# Designing an antibody Fv against ribosomal protein uL29

The target is large ribosomal subunit protein uL29: MTVLHVQEIRDMTPAEREAELDDLKTELLNARAVQAAGGAPENPGRIKELRKAIARIKTIQGEEGDLQENE

The starting Fv, with each chain numbered sequentially: VH: EVQLVQSGAEVKKPGESLKISCKGSGYDFTGSYLGWVRQMPGKGLEWMGIIYPEDSDTRYSPSFQGQVTISADKSISTAYLQWSSLKASDTAMYYCARLRRLGRTRSFEIWGQGTMVTVSS VL: DIQMTQSPSTLSASVGDRVTITCRASQSIGDSLAWYQQRPGKAPKLLIYKASKLQSGVPSRFSGSGSGTEFTLTISSLQPDDFATYYCQHFDYDEFRITFGQGTKVEIK

This is the structural model for those sequences.
Amino acid sequence: MTVLHVQEIRDMTPAEREAELDDLKTELLNARAVQAAGGAPENPGRIKELRKAIARIKTIQGEEGDLQENE
Amino acid sequence: EVQLVQSGAEVKKPGESLKISCKGSGYDFTGSYLGWVRQMPGKGLEWMGIIYPEDSDTRYSPSFQGQVTISADKSISTAYLQWSSLKASDTAMYYCARLRRLGRTRSFEIWGQGTMVTVSS
Amino acid sequence: DIQMTQSPSTLSASVGDRVTITCRASQSIGDSLAWYQQRPGKAPKLLIYKASKLQSGVPSRFSGSGSGTEFTLTISSLQPDDFATYYCQHFDYDEFRITFGQGTKVEIK
Repeated sequence: MTVLHVQEIRDMTPAEREAELDDLKTELLNARAVQAAGGAPENPGRIKELRKAIARIKTIQGEEGDLQENE
Repeated sequence: EVQLVQSGAEVKKPGESLKISCKGSGYDFTGSYLGWVRQMPGKGLEWMGIIYPEDSDTRYSPSFQGQVTISADKSISTAYLQWSSLKASDTAMYYCARLRRLGRTRSFEIWGQGTMVTVSS
Repeated sequence: DIQMTQSPSTLSASVGDRVTITCRASQSIGDSLAWYQQRPGKAPKLLIYKASKLQSGVPSRFSGSGSGTEFTLTISSLQPDDFATYYCQHFDYDEFRITFGQGTKVEIK
């Protein structure tokens, strides 16, 4: 069962999807930093669920055309 | 405009069954979680459960598991809350609300007007 | 399970007062907290999400702050329509559970 449904991501604006992506990337970075430092695992599978959510948002950003032309 | 319109007030006796409804419009009903919230007279808000109508994924608060049934008919954009046998303690206001995710939280962004259920002998 | 405790349970205030309501979580919840207003006889209304983000259409006199375990809702200058009951709400991402605080009633002094 997914934490963030595809339809919920599609309901976001481009700005909302980018903000969500930034939040998830930050959370993933923090979780990996704790693990690398020998800290106790938080929730089993949390890193996996974060990766899945990030991948879905990136896919939808592509489908919805959130990104502009190359700079 | 996003709207949730609930069925009318109910006056029932203990032991009777009841099914109340919540009809959504102005948004993708099947692609959003919908929740039910109880408020007993003079008391606070209590989350009862949520449903994702697209696949009927339903989750109950531990306090309400086995006490009520949450369901949806996505063909008419309607969610339901159902009791098989009402008790006087079921007397309360019942709200449906659209649960939307932004950030790491989910919040009840839009609420129905409420359905008052009175159960008395 | 995560519990949400509001304080005070009731407060008396006058129009124009600065009002602060506190919500405390039993363990860290990051910024996964929302605030609602419920006027007598009305449905709740979302004020603040993600601890500090103002919902569209909500007056700017409402603000939210905090992270982790302690959160506040502030009304900078209380208006007549603000006499209501306020609830905080947490969404537990891992358990997919929703918890409300017990409420804070703001009454006319």

All the structures and binding outcomes here are computed predictions, and none has been measured.

## The target's N-terminus and the helix around E20

The H:Y33→F/H:L102→W/L:D94→G variant (H: is heavy chain, L: is light, and target residues have no prefix) is predicted to bind less avidly than the starting Fv. H:Y33 lies against H5 and E8 and hydrogen-bonds to H5, which phenylalanine cannot do. H:L102 rests on E16, and L:D94 has no regular partner. The variant cannot be placed reliably, so the missing hydroxyl is only a suspect.

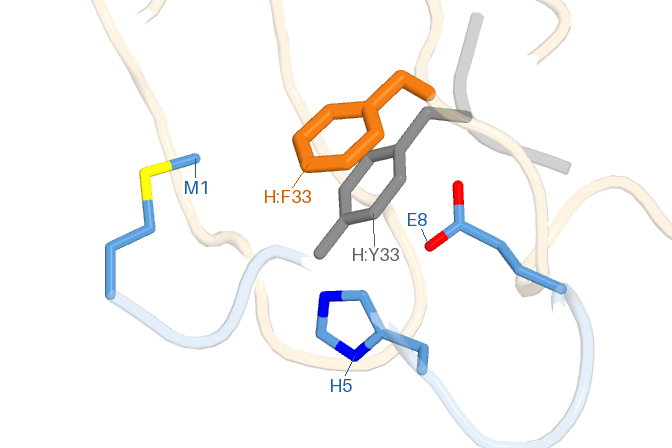
H:Y33→F beside M1, H5 and E8, with the old side chain gray, the new one orange and target residues blue. Throughout, dashed lines are the polar contacts of just the one model drawn; a bond that most other predictions lack is treated as absent in the text.

Think of H:I50→V/H:R104→G/L:F96→K as a large upgrade to predicted binding. H:R104 gives up a salt bridge to E27, and the glycine backbone bonds to E20 instead. H:V50 and L:K96 both pick up M1, H:Y33 gains M1 and the T2 backbone, and H:R101 reaches V3. Glycine may let CDR-H3 settle closer, though the three substitutions share the credit. This becomes the parent sequence, on which variants are built until one improves on it.

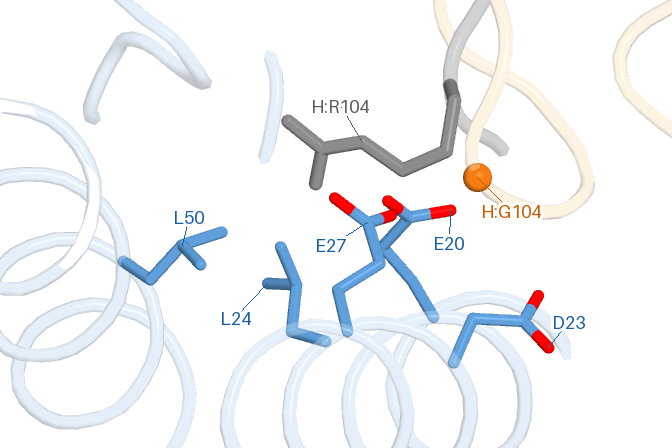
H:R104→G with the target's E20, D23, L24 and E27.

So, H:Y52→F/H:R101→F/L:Y93→N versus the parent sequence: the variant is modelled to bind tighter. H:F101 forfeits the arginine's salt bridges to E20 and E27 and lies against L4, E20 and L24, where the leucines plausibly suit a ring. L:N93 trades packing on V3 and R46 for a hydrogen bond to E49. H:F52 loses a hydrogen bond to Q7 but covers H5, Q7 and E8, while H:D28 gains a backbone bond to D11. All three substitutions are carried forward.

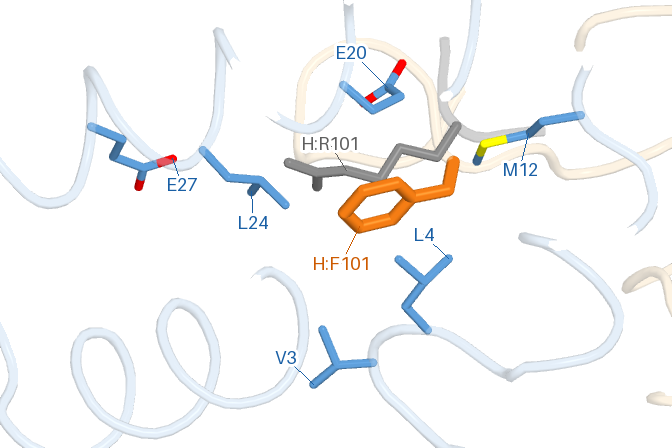
H:R101→F among the target's L4, M12, E20, L24 and E27.

If H:D28→I/H:V50→I/L:N93→Q is introduced, the computed verdict for binding is impairment. H:I28 keeps the aspartate's contacts with D11. The longer L:Q93 leaves E49 for V3 and the T2 backbone, while H:I50, H:Y33 and L:F91 all lose M1. A disturbed seat for that methionine seems the likeliest cost.

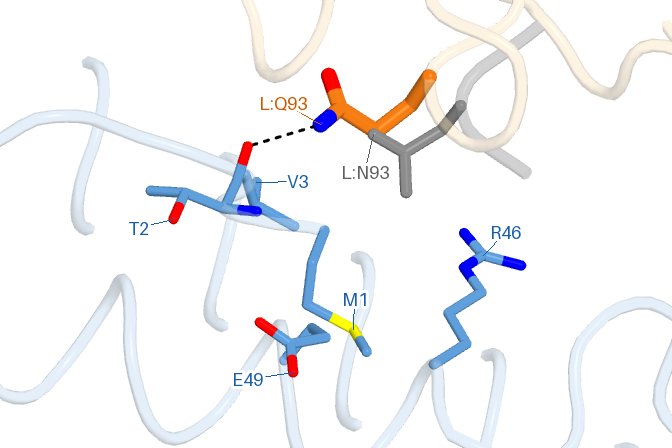
L:N93→Q near the target's T2, V3, R46 and E49.

H:F52→L/H:R59→G/H:G104→R seems to diminish predicted affinity sharply, and no dependable complex emerges. In the parent sequence, H:F52 covers H5, Q7 and E8, H:R59 only grazes M1, and the H:G104 backbone bonds to E20 and R46. Losing the ring or crowding the loop with arginine could each be responsible.

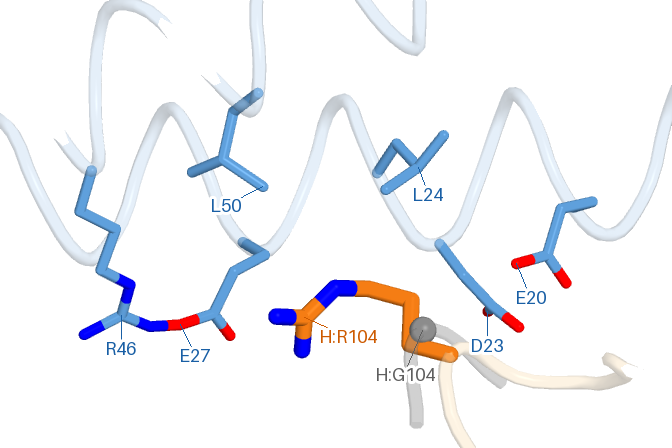
H:G104→R with the target's E20, L24, E27 and R46.

## CDR-H1 and CDR-H2 along Q7 to D11

The H:G31→T/H:E54→L/H:R59→I variant is expected to bind far less avidly than the parent sequence. All three original residues merely skim the target. H:T31 now packs against Q7 and H:I59 against M1, while H:L54 stays marginal. The damage appears to be indirect: D11 loses its salt bridge to H:R98 and its backbone bond to H:D28, and like charges approach, H:D28 to D11 and L:D94 to E49.

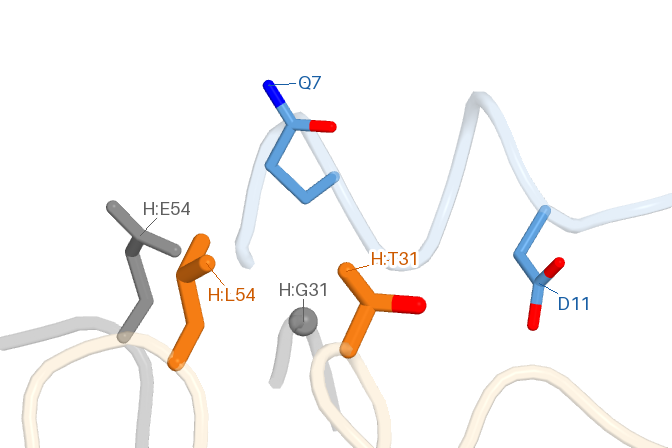
H:G31→T and H:E54→L beside the target's Q7 and D11.

Think of H:D28→N/H:V50→I/H:F52→L as a severe downgrade to modelled binding. Asparagine could in principle keep the backbone bond to D11, so suspicion falls more on the extra bulk beside M1 and the loss of the ring over H5. Without a trustworthy pose, that remains inference.

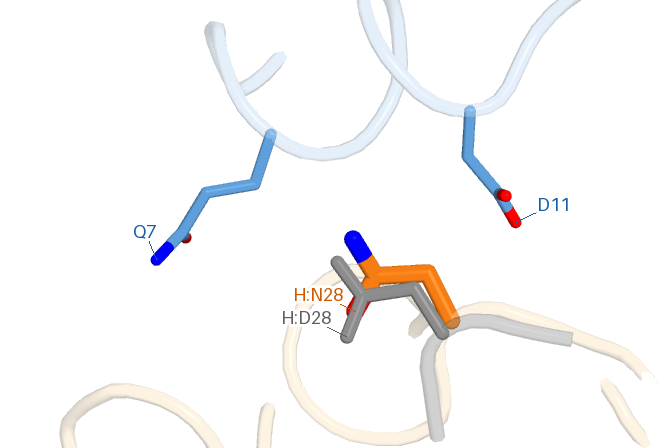
H:D28→N near Q7 and D11, with the variant laid onto the parent's pose.

So, H:G31→V/H:Y33→W/H:E54→S versus the parent sequence: predicted binding is much weaker. H:W33 retains M1 but loses the tyrosine's packing on H5 and its hydrogen bonds to H5 and the T2 backbone, suggesting that a larger ring is no replacement for a well-placed hydroxyl. H:V31 reaches Q7 and D11 as H:D28 lets go of D11, and H:S54 still only brushes Q7.

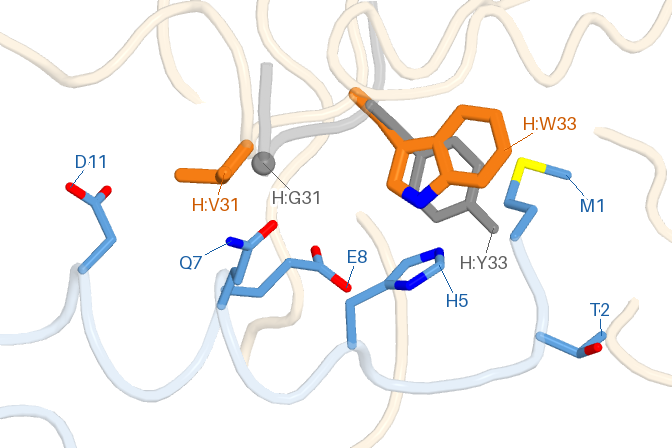
H:Y33→W and H:G31→V with the target's M1, T2, H5, Q7 and D11.

If H:F52→L/H:G104→R/L:N93→D is introduced, the predicted verdict is heavy impairment. There is no convincing pose to inspect. Both heavy-chain substitutions have already appeared in poor variants, and L:D93 replaces a hydrogen-bond partner of E49 with a charge that would probably repel it.

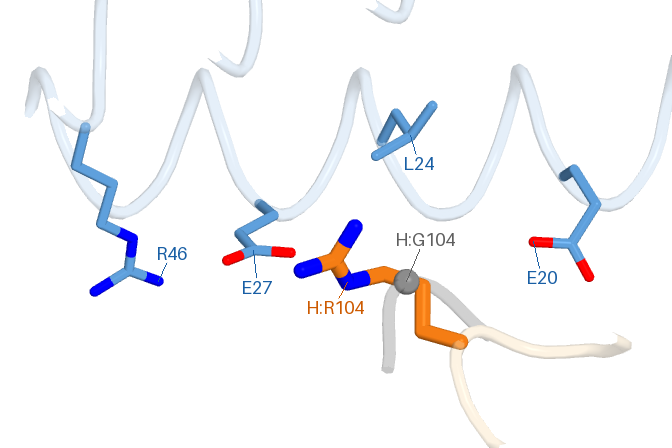
H:G104→R beside the target's E20, L24, E27 and R46.

H:D28→E/H:F52→V/H:D57→S seems to cut computed affinity greatly, and the Fv docks differently. H:E28 has left D11 and just grazes A15, while H:V52 has left H5, Q7 and E8 for a glancing contact with T13. H:S57 loses the aspartate's bond to the M1 backbone. The shorter CDR-H2 side chains may be unable to hold the N-terminal segment in register.

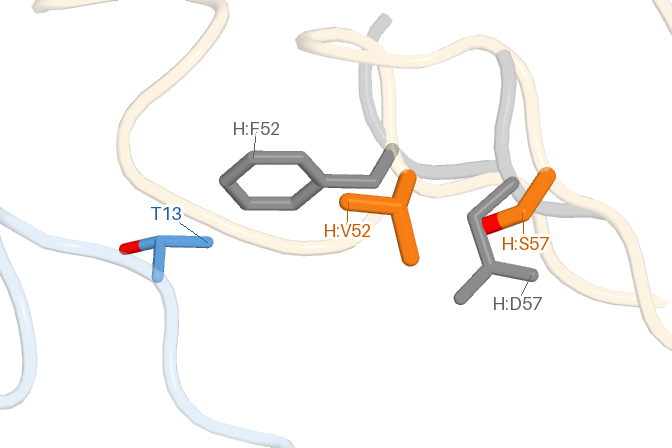
H:F52→V and H:D57→S with the target's T13, the parent laid onto the variant's pose.

## CDR-H2 and CDR-H3 around M1 to L4

The H:Y33→P/H:D55→Y/H:F101→D variant is predicted to bind far less avidly, and its placement is uncertain. Proline cannot offer the tyrosine's hydrogen bonds to T2 and H5, and H:D101 would bring a carboxylate to L4, L24 and the acidic E20. Either looks more costly than replacing H:D55, which scarcely reaches H5.

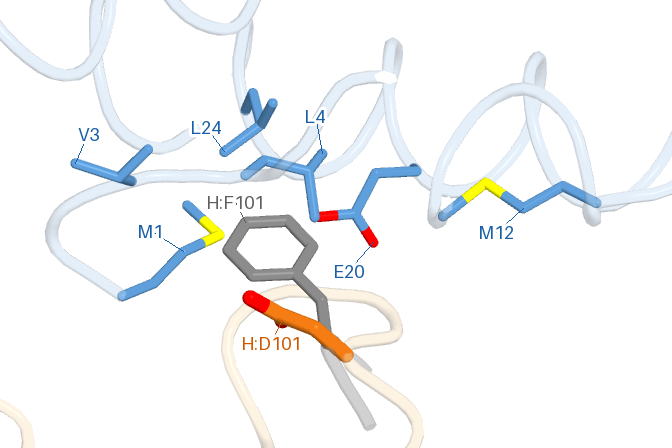
H:F101→D among the target's V3, L4, M12, E20 and L24.

Think of H:D28→P/H:D57→N/H:R106→N as a major downgrade to expected binding. The variant has no well-defined pose. In the parent sequence, H:R106 spans the V3 backbone and a salt bridge with E8, for which asparagine lacks both reach and charge. Proline might also upset the backbone bond to D11, and a neutral H:N57 might hold the M1 backbone less well.

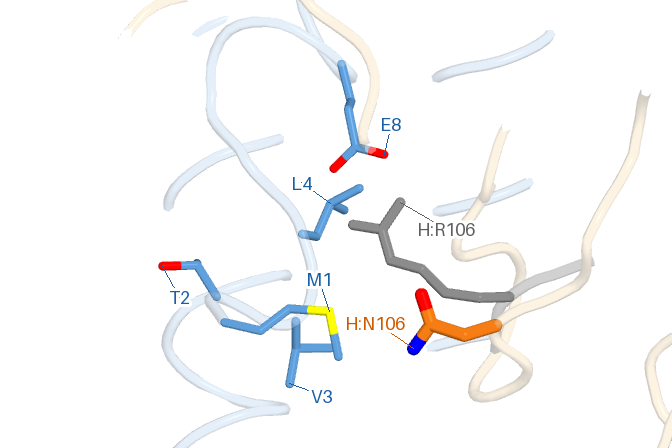
H:R106→N with the target's M1 to L4 and E8.

So, H:F52→Y/H:D57→E/H:R106→Y versus the parent sequence: the variant is computed to bind tighter. H:Y106 replaces the E8 salt bridge with a hydrogen bond, bonds to the backbone of L4 instead of V3, and lays its ring against M1, V3 and E8. The longer H:E57 keeps the M1 backbone bond and reaches the T2 backbone and H5. H:Y52 recovers its bond to Q7. H:D28 releases D11, but H:R100 forms a salt bridge there. Together the substitutions appear to grip the N-terminus more fully, and this becomes the parent sequence.

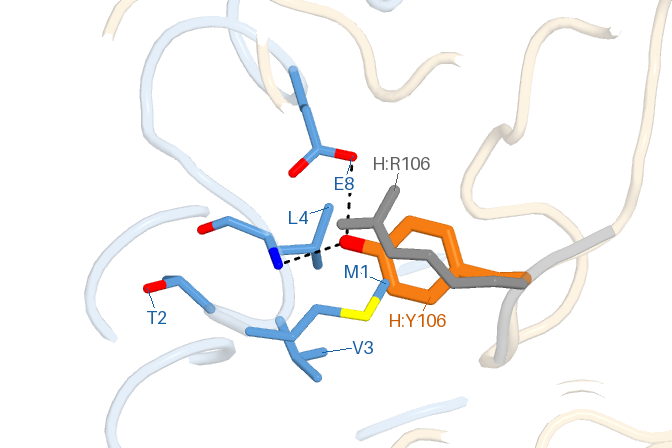
H:R106→Y with the target's M1 to L4 and E8.

If H:Y52→Q/H:F101→D/H:G103→S is introduced, the modelled verdict is severe impairment, with no credible docking. H:F101 by now contacts V3, L4, M12, E20 and L24, a largely greasy patch that should suit aspartate poorly. Glutamine also removes the ring over H5 and E8, and serine could distort the H:G103 backbone where it bonds to E20.

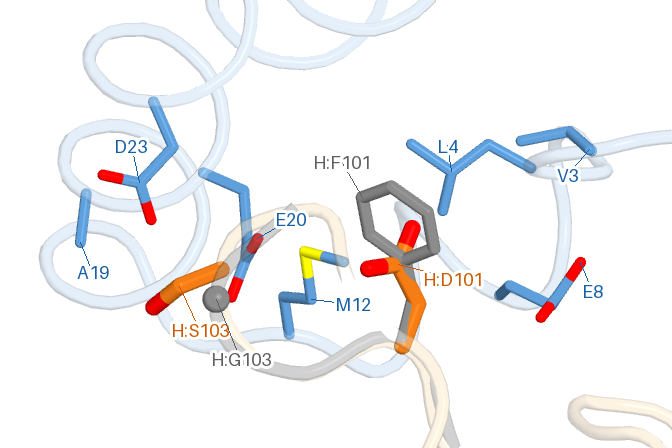
H:F101→D and H:G103→S near L4, M12, E20 and D23, with the variant laid onto the parent's pose.

## The light-chain flank and CDR-H1

H:G31→K/L:K50→Y/L:K96→N seems to lower predicted affinity steeply. In the parent sequence, L:K50 lies against D23, and L:K96 touches M1 while pairing with E49. Removing positive charge beside those acids may hurt, as may a long side chain where H:G31 skims Q7 and E8. The complex is too uncertain to distinguish these possibilities.

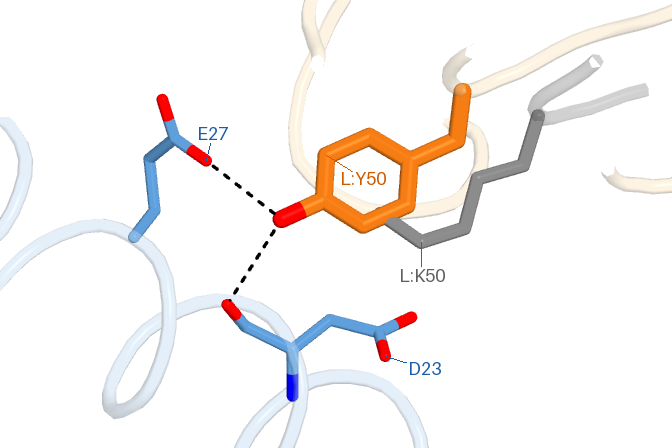
L:K50→Y beside the target's D23 and E27.

The H:Y33→E/H:L102→Q/L:F91→Y variant is expected to bind far less avidly than the parent sequence, and it finds no secure orientation. Glutamate would remove the ring from M1 and H5 and put negative charge near E8. L:Y91 adds a hydroxyl to a ring that contacts M1, which might also matter, whereas H:L102 makes only passing contact with E20.

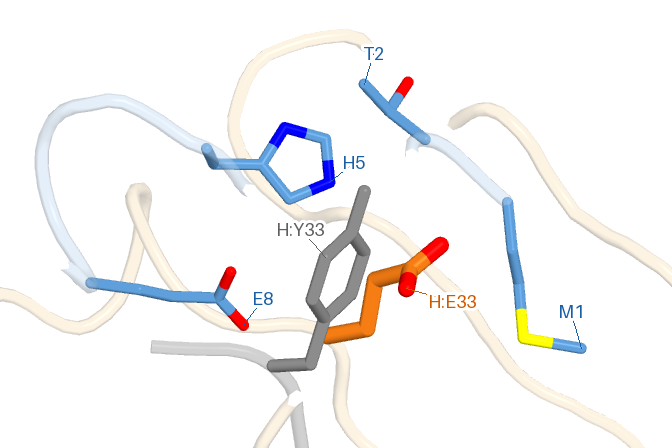
H:Y33→E with the target's M1, T2, H5 and E8.

Think of H:G31→Y/H:Y33→K/H:R100→W as a downgrade to predicted binding. H:K33 keeps M1 and the T2 backbone and adds a salt bridge to E8, but it loses H5. H:Y31 leans on Q7, which loses its bond to H:Y52. H:W100 packs against D11 in place of salt bridges to D11 and E16, and the bridge from H:R98 to D11 goes too. The new contacts apparently do not repay those polar losses.

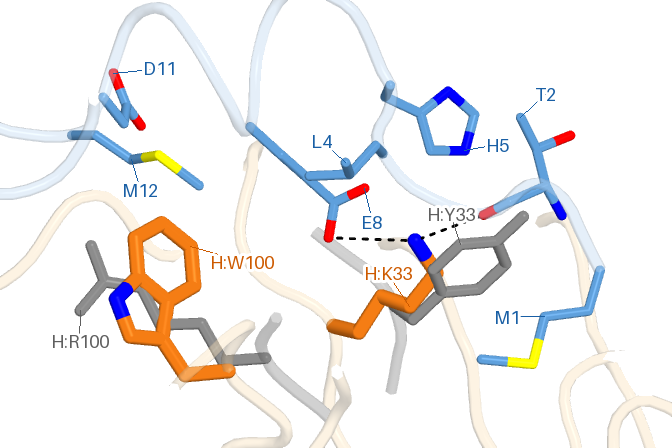
H:Y33→K and H:R100→W with the target's M1, T2, H5, E8 and D11.

## The whole interface

The best design is the H:F52→Y/H:D57→E/H:R106→Y variant, predicted to bind far better than the start and modelled with a confident interface. Because H:Y52 is restored, its net changes are H:I50→V/H:D57→E/H:R101→F/H:R104→G/H:R106→Y/L:Y93→N/L:F96→K.

Its sequence is: VH: EVQLVQSGAEVKKPGESLKISCKGSGYDFTGSYLGWVRQMPGKGLEWMGVIYPEDSETRYSPSFQGQVTISADKSISTAYLQWSSLKASDTAMYYCARLRFLGGTYSFEIWGQGTMVTVSS VL: DIQMTQSPSTLSASVGDRVTITCRASQSIGDSLAWYQQRPGKAPKLLIYKASKLQSGVPSRFSGSGSGTEFTLTISSLQPDDFATYYCQHFDNDEKRITFGQGTKVEIK

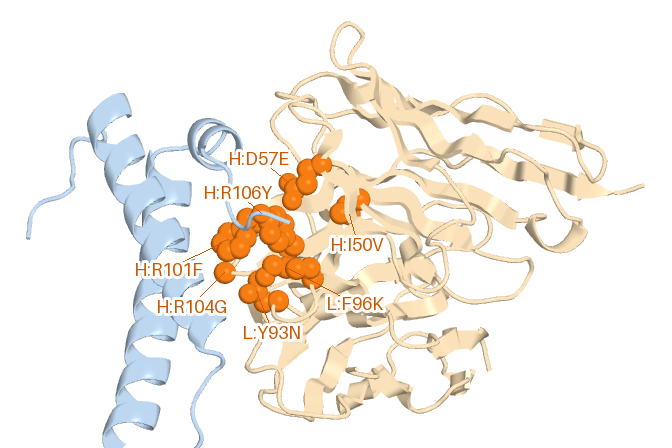
The whole complex, with the target pale blue, the Fv pale orange and side chains that differ from the start as orange spheres.

The substitutions came in groups, so preferences at single positions are inferred. The predictions favor surrounding M1 to E8 with side chains that both pack and hydrogen-bond: H:Y33, H:Y52, H:Y106 and the long H:E57, with L:F91 and L:K96 against M1. They favor a hydrophobic ring, H:F101, on the L4, M12 and L24 patch, and the glycines H:G103 and H:G104 offering their backbone to E20. Around this core, they favor positive charge facing acids, with H:R98 and H:R100 at D11, H:R100 at E16 and L:K96 at E49, and the short amide of L:N93 linking R46 and E49.

The predictions argue against acids in place of H:Y33, H:F101 or L:N93, a non-aromatic replacement for H:Y52, and a return to arginine at H:G104. Every variant that replaces H:Y33 or enlarges H:G31 also fares worse, and added packing at the rim looks a poor trade when it costs the polar contacts to D11.